# Fitting a helical minibinder to a CinA domain

How can a small protein grip a surface where oily side chains, exposed backbone and charges of both signs lie close together? Covering nonpolar groups is favorable, but each polar group taken out of water needs a new partner. That is the problem at this site on the target, a CinA C-terminal domain-containing protein from Propionibacteriaceae.

Target sequence: MSLAEDVIKKMAGRTVTLSTCESLTGGGIGAALTSVPGASAVFRGALVTYARELKASLAGVDEELIANEGVVNELTALQMALGAQAACGSDWAVSTTGVAGPTETDGAKVGTVWFAVVGPRVGMSDWPEYTELKQFEGDREQIRSAAIEHALSMLLRVL

Starting binder: MRRRRLTPKERRLLRRFRYAERQIERYRDRKRRDPDLPDRWLELFERERDHALRRLIRSLRRRR

The two are predicted to dock like this:
Amino acid sequence: MSLAEDVIKKMAGRTVTLSTCESLTGGGIGAALTSVPGASAVFRGALVTYARELKASLAGVDEELIANEGVVNELTALQMALGAQAACGSDWAVSTTGVAGPTETDGAKVGTVWFAVVGPRVGMSDWPEYTELKQFEGDREQIRSAAIEHALSMLLRVL
Amino acid sequence: MRRRRLTPKERRLLRRFRYAERQIERYRDRKRRDPDLPDRWLELFERERDHALRRLIRSLRRRR
């Protein structure tokens, strides 16, 4: 059973929905999820904010943050996930932003990827919110593939 | 006279507060053009704003 199948099965069982905001992965997380029969009960949609300015205009990432700190950092990943949650109306969202290569971005080494997962914003003030930084090895496609797998694995751990 | 400085944590909380305020403004502008936009966008960012503010105030009070 693939990680995507595990995510869909677990979230369907809980009757909760998911969206993504992807940069370096280019929609690959969404593609993996939608390959699973029954995904429509869980997966609501994705924002692919590949260009820097789309992180602000589509996902609502703070323009001042992007200008001062770039797009490969914890807070940008967090805001991307929140943006997907709002735009797609999902209970959960996952985001990825990082450097697939072959050259650096915003001073970050190739293979540097930030992840964020946000959960339902209900009831309590301490909502599910997780961020992780990973350093992946390999060429561009290996890094993108590893980031997709890590995003799905991260979801499974916090669900 | 000494100026009070925010800690790194307090600075992050202030940035989150300001971010949520900007999203609330964006949502209200969009809602005027499309009144059928779901209220959960406003609710989400109002909760983010209030959450960040409460944590910031708590941190400031702890240092008094």
């Amino acid at each position: 059973m693939s990680l995507a199948e595990d995510v869909i099965k677990k979230m369907a069982g809980r009757t909760v929905t998911l969206s993504t905001c992807e940069s370096l992965t280019g929609g690959g997380i969404g593609a993996a999820l939608t390959s699973v029969p029954g995904a429509s009960a869980v997966f609501r949609g994705a924002l692919v904010t590949y260009a820097r300015e789309l992180k602000a205009s589509l996902a609502g990432v703070d323009e001042e943050l992007i200008a001062n700190e770039g797009v490969v950092n914890e807070l940008t990943a967090l805001q991307m996930a929140l943006g997907a949650q709002a735009a797609c109306g999902s209970d959960w969202a996952v985001s990825t932003t990082g450097v697939a290569g072959p050259t650096e971005t915003d001073g970050a080494k190739v293979g540097t990827v930030w992840f964020a997962v946000v959960g339902p914003r209900v009831g309590m003030s301490d909502w599910p919110e997780y961020t992780e930084l990973k350093q992946f090895e390999g060429d561009r496609e290996q890094i993108r593939s590893a980031a997709i797998e890590h995003a799905l694995s991260m979801l499974l751990r916090v669900l | 006279m000494r100026r009070r400085r925010l800690t790194p944590k307090e600075r992050r909380l202030l940035r989150r507060f300001r971010y949520a305020e900007r999203q609330i403004e964006r949502y209200r502008d969009r809602k005027r053009r499309d009144p059928d936009l779901p209220d959960r966008w406003l609710e989400l960012f109002e909760r983010e704003r209030d959450h960040a503010l409460r944590r910031l105030i708590r941190s400031l009070r702890r240092r008094r």

The binder has 64 residues, is rich in arginine and begins with no reliable placement on the target. All structures and binding effects here are computed predictions, not laboratory measurements. Each mutant is built from and compared with the reference, the best design so far.

## 1. R16W+H51A+R54N

What happens when the binder takes tryptophan in helix 1, and alanine and asparagine in helix 2?

The modelled interaction gets weaker. Neither the mutant nor the starting design settles convincingly on the target, so contacts cannot explain the difference. The starting design remains the reference.

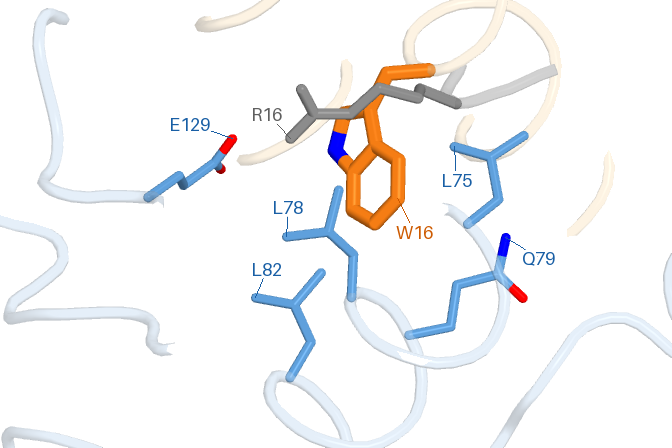
R16W is shown with the old side chain in gray, the new one in orange and target residues Leu75, Leu78, Gln79, Leu82 and Glu129 in blue. In every panel, a dashed line is a polar contact in that particular model; the text follows the consensus of the predictions, so the two can differ.

## 2. R54F

How does phenylalanine compare with arginine at position 54 of the binder's helix 2?

It brings a large predicted gain. The binder now adopts a well-defined position, with Phe54 against Met124 in a target loop. An aromatic ring suits methionine's flexible, nonpolar side chain and is cheaper to bury than a charge, which probably helps anchor the helix. R54F is carried forward.

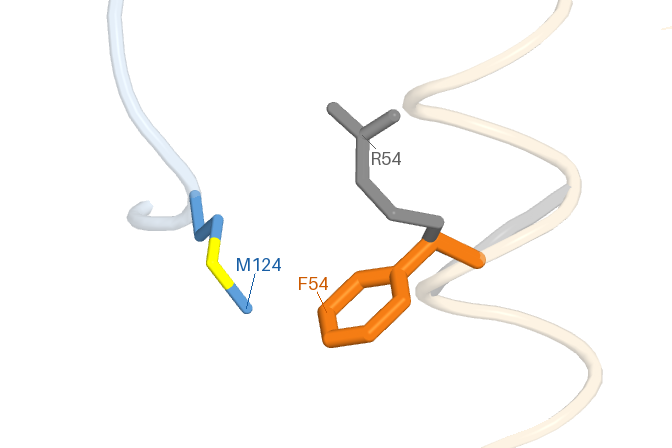
R54F is shown beside target Met124, with the old binder laid onto the new pose.

## 3. R18A+L44Q+E48D

What follows from trimming binder Arg18 in helix 1 while making Leu44 polar and shortening Glu48 in helix 2?

The combination is predicted to diminish binding sharply. Leu44 rests on target Gln85 and Ala86, whereas glutamine only grazes them. Asp48 keeps the salt bridge to target Arg121 and the contact with Trp127, and position 18 has no lasting partner in either form. Poorer packing at 44 is a plausible cause, although no substitution is isolated and contacts also shift elsewhere.

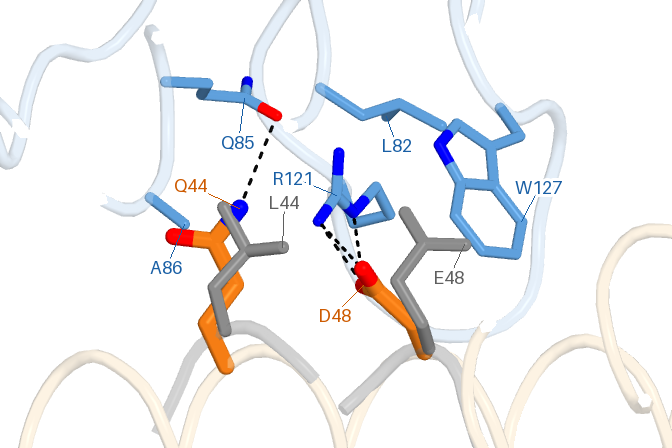
L44Q+E48D is shown with target Leu82, Gln85, Ala86, Arg121 and Trp127.

## 4. R26V+W41Y

How does the binder respond to valine at 26 in helix 1 and tyrosine at 41 in helix 2?

A large predicted loss results. Arg26 hydrogen-bonds to the backbone of target Ala56 and Ser57, which valine's side chain cannot do. Trp41 spreads over target Ala59, Gly60, Gly83, Ala86 and Ala87, small residues that leave room for a broad ring, while tyrosine covers only the last two. Either loss could matter, and a new salt bridge from binder Arg15 to target Glu69 apparently fails to compensate.

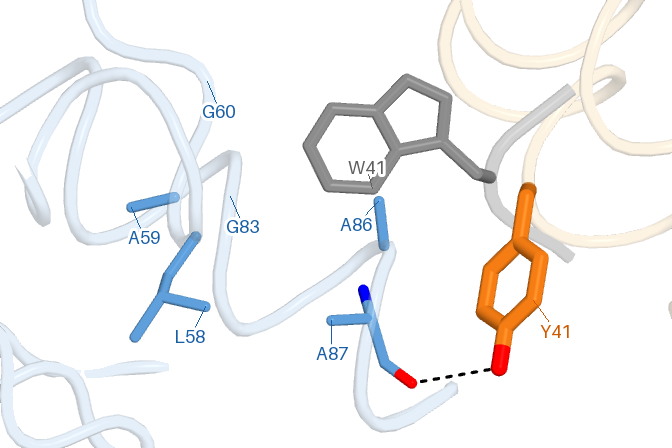
W41Y is shown with target Ala59, Gly60, Gly83, Ala86 and Ala87.

## 5. Y19F+R40H

What comes of removing the hydroxyl from binder Tyr19 in helix 1 and placing histidine at 40 in helix 2?

The modelled interaction gets much weaker, and the binder's placement becomes uncertain. In the reference, Tyr19 hydrogen-bonds to the backbone of target Gly60. Arg40 does the same with target Ala87, despite the like charge of target Arg44 nearby. Phenylalanine cannot make the first bond and histidine may be too short for the second, but their effects cannot be separated.

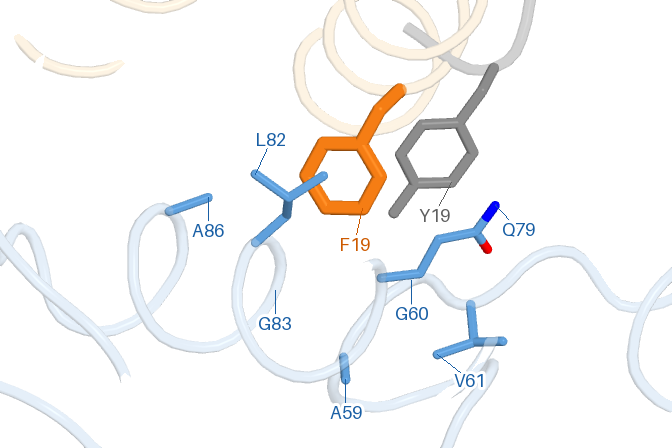
Y19F is shown with target Gly60, Val61, Gln79 and Leu82.

## 6. Y19W+H51N

Suppose binder position 19 takes a larger ring while His51, in helix 2, becomes asparagine. What changes?

Predicted binding falls steeply, leaving no dependable model of the complex. His51 lies against target Met124 and Trp127 and hydrogen-bonds to the backbone of Ser125. Asparagine offers less surface for such packing, and tryptophan holds its hydrogen-bond donor in a different place from tyrosine. Either could be responsible.

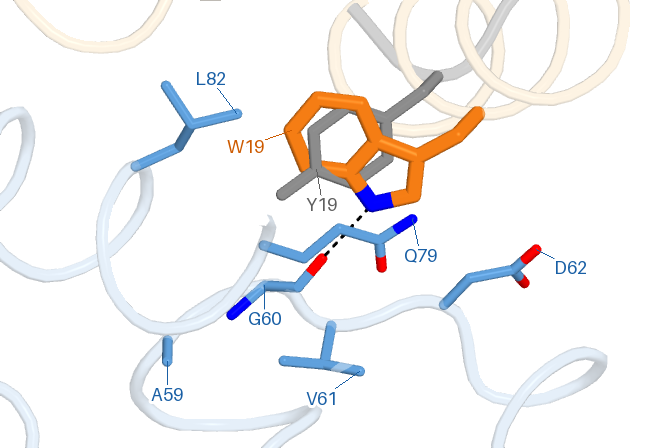
Y19W is shown with target Gly60, Asp62, Gln79 and Leu82.

## 7. W41K

What does lysine do in place of binder Trp41?

This single substitution causes a large predicted loss, and the binder no longer docks reliably. A flat ring over the target's glycines and alanines gives way to a narrow, charged chain. Lysine probably covers that patch poorly and finds no countercharge there.

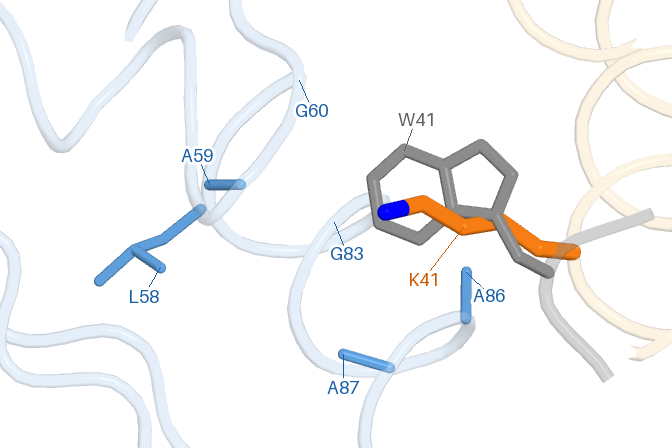
W41K is shown with target Ala59, Gly60, Gly83, Ala86 and Ala87.

## 8. R30E+E48L+R55Y

What is the effect of reversing a charge in binder helix 1 and removing two charges from helix 2?

The modelled interaction becomes far weaker, and the binder sits differently. Glu48's salt bridge to target Arg121 disappears, and Leu48 meets target Leu78 and Leu82 instead. Arg55's salt bridge to target Asp126 becomes a hydrogen bond from Tyr55, which also engages target Trp127. Position 30 makes no stable contact either way. With the whole arrangement changed, no one substitution can be blamed.

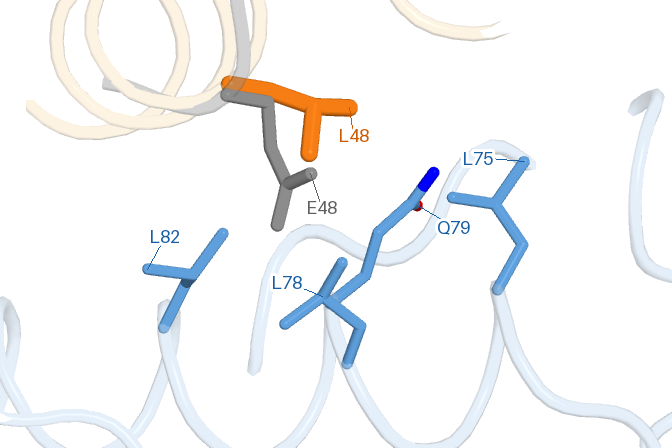
E48L is shown with target Leu75, Leu78, Gln79 and Leu82, with the old binder laid onto the new pose.

## 9. R47D

How does a charge reversal at position 47 of binder helix 2 fare?

It is predicted to diminish binding greatly. Arg47 donates a hydrogen bond to the backbone of target Arg121, which aspartate's side chain cannot do, and the mutant has no trustworthy placement. In this reference, the lost bond or a second acid beside binder Glu48 may be costly. The reference still carries only R54F.

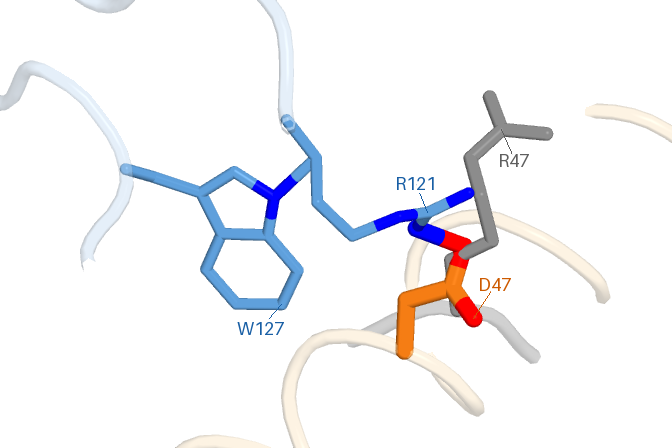
R47D is shown with target Arg121 and Trp127.

## 10. P38N+L44F+E48Y

What happens with asparagine in the binder's loop and aromatic rings at 44 and 48?

The modelled interaction gets stronger. Phe44 keeps leucine's contacts with target Gln85 and Ala86 and extends to Leu82 and Trp127. Tyr48 gives up the salt bridge to target Arg121, but lies against Leu82, Trp127 and Glu129, hydrogen-bonding to the last. The rings seem to span the surface between the target's helix and loop. Position 38 has no persistent contact, though an effect on loop shape cannot be excluded. All three substitutions enter the reference and share the credit.

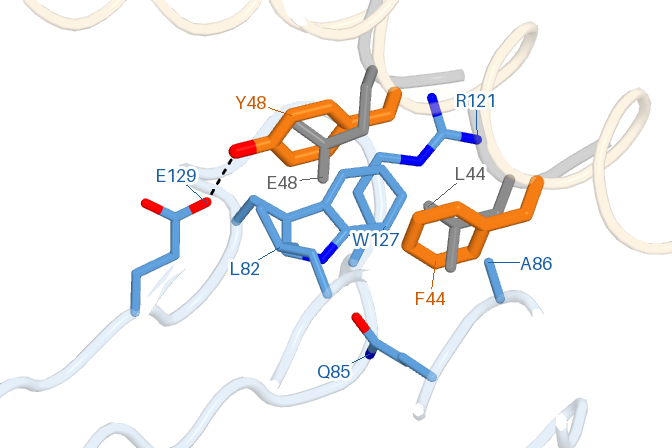
L44F+E48Y is shown with target Leu82, Gln85, Ala86, Arg121, Trp127 and Glu129.

## 11. R22K+R47D

How does R47D behave in this reference, paired with lysine at 22 in binder helix 1?

The pair is predicted to boost binding. Arg47 now only rests on target Trp127, and Asp47 keeps that contact while adding a salt bridge to target Arg121. Lys22 retains arginine's salt bridge to target Asp62 and adds one to Glu64.

The contrast with mutant 9 suggests that context matters: here there is no backbone bond to lose, and neighboring position 48 is no longer acidic. Lys22 may also account for the gain. Both substitutions are kept.

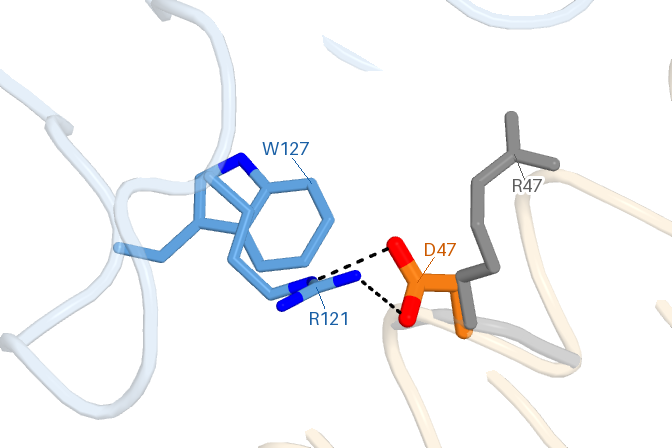
R47D is shown beside target Arg121 and Trp127.

## 12. F45Y+H51Y

What do tyrosines at 45 and 51 of binder helix 2 do?

They produce a predicted loss. Tyr45 touches target Ala86 just as phenylalanine does. Tyr51 stays on the target loop, along Ser125, Asp126 and Trp127, but lacks histidine's hydrogen bond to the Ser125 backbone and its contacts with Arg121 and Met124. Histidine may fit this loop more closely, although the added hydroxyl at 45 could also carry a cost.

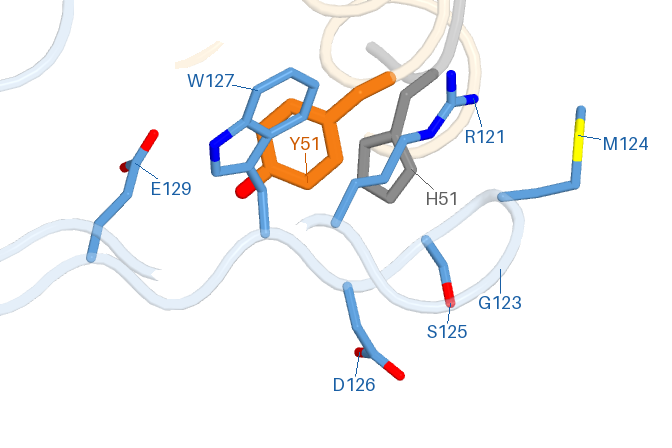
H51Y is shown with target Arg121, Met124, Ser125, Asp126 and Trp127.

## 13. R16L+H51Y+R55M

What if H51Y comes with nonpolar replacements for binder Arg16 and Arg55?

Predicted binding is essentially unchanged. Position 16 trades salt bridges with target Asp126 and Glu129 for packing against Leu78. Met55 keeps contact with target Ser125 but loses arginine's bonds to Asp126 and the Met124 backbone, and Tyr51 again lacks histidine's hydrogen bond. The leucine contact and new salt bridges, from binder Arg12 and Arg15 to target Glu74 and Glu69 respectively, may offset these losses. The reference stays as it is.

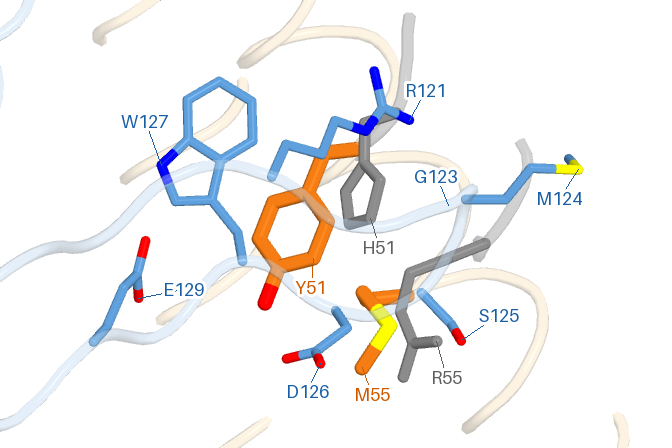
H51Y+R55M is shown with target Met124, Ser125, Asp126, Trp127 and Glu129.

## 14. Y19A+H51Y+A52T

How does the binder fare with H51Y, alanine at 19 and threonine at 52 in helix 2?

The modelled interaction gets much weaker. Tyr19 bonds to the backbone of target Gly60 and lies against Gln79 and Leu82, whereas alanine only brushes Gln79. Tyr51 finds hydrogen bonds to target Glu129 and the Trp127 backbone, and position 52 has no steady partner before or after. The missing ring at 19 is the likeliest cause.

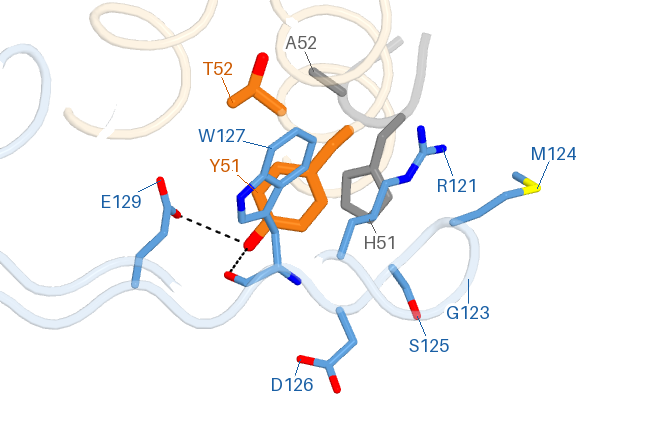
H51Y+A52T is shown with target Ser125, Asp126, Trp127 and Glu129.

## 15. Y19A

What does Y19A do by itself?

The predicted loss is large, and the binder has no clear seat on the target. This isolates Tyr19 as important, presumably because it supplies both packing and a backbone hydrogen bond. Alanine removes the two together, so their shares remain unknown.

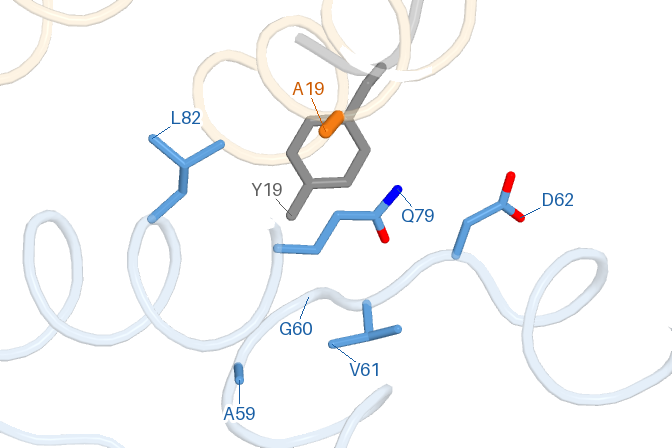
Y19A is shown with target Gly60, Asp62, Gln79 and Leu82.

## 16. Y19A+H51Y

What results from combining Y19A and H51Y while binder Ala52 is left alone?

Binding is again predicted to diminish greatly. Ala19 scarcely reaches target Gln79, while Tyr51 hydrogen-bonds to the backbone of target Trp127. The loss in mutant 14 therefore does not require A52T. The contacts do not establish why this mutant keeps a defined placement when Y19A alone does not.

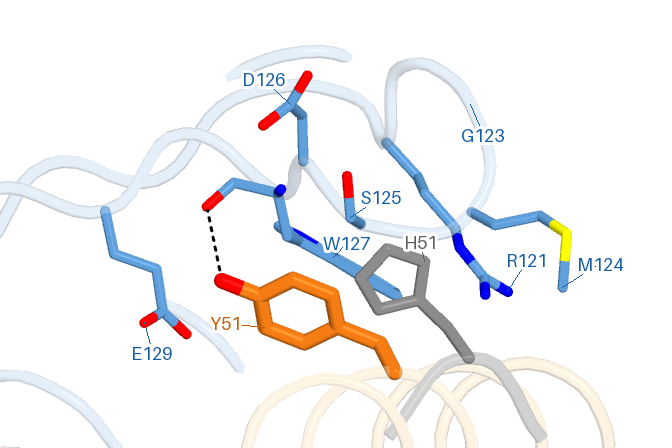
H51Y is shown with target Ser125, Asp126, Trp127 and Glu129.

## What the predictions favor

The best design is mutant 11, which carries R22K+P38N+L44F+R47D+E48Y+R54F. It shows a large predicted gain over the start and has a confidently modelled interface.

Final binder: MRRRRLTPKERRLLRRFRYAEKQIERYRDRKRRDPDLNDRWLEFFEDYRDHALFRLIRSLRRRR

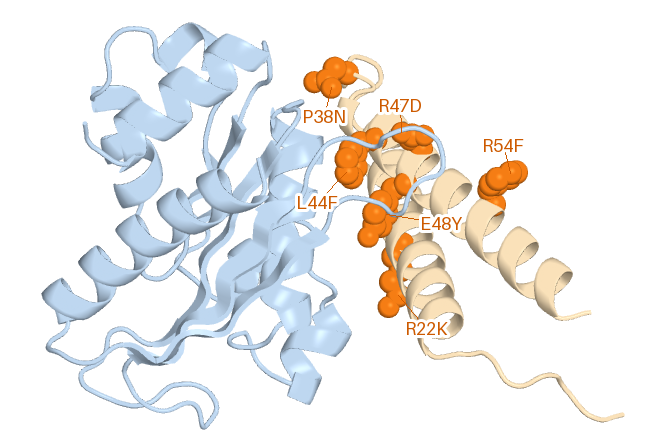
The final complex is shown with the target in pale blue, the binder in pale orange and the side chains that differ from the start as orange spheres.

The predictions favor an aromatic binder face, with each ring matched to its patch. Tyr19 combines packing with a bond to the backbone of target Gly60, and Trp41 covers the target's glycines and alanines. Phe54 rests on target Met124. Single substitutions support all three. Phe44 and Tyr48, supported only as part of a group, link target Leu82 and Trp127.

Around these rings, the models favor complementary polar groups: Lys22 for target Asp62 and Glu64, and Arg26, Arg40 and His51 for the target's backbone. Asp47 pairs with target Arg121, but is favored only in the design that also has Lys22, Asn38, Phe44 and Tyr48. Binder positions 16, 51 and 55 are more forgiving, since they can change together with little predicted effect.

The clearest things to avoid are alanine at binder position 19 and lysine at 41. With less certainty, because other substitutions accompany them, the predictions also disfavor other rings at 19 or 41, glutamine at 44, and side chains at 26 or 40 too short to reach the target's backbone.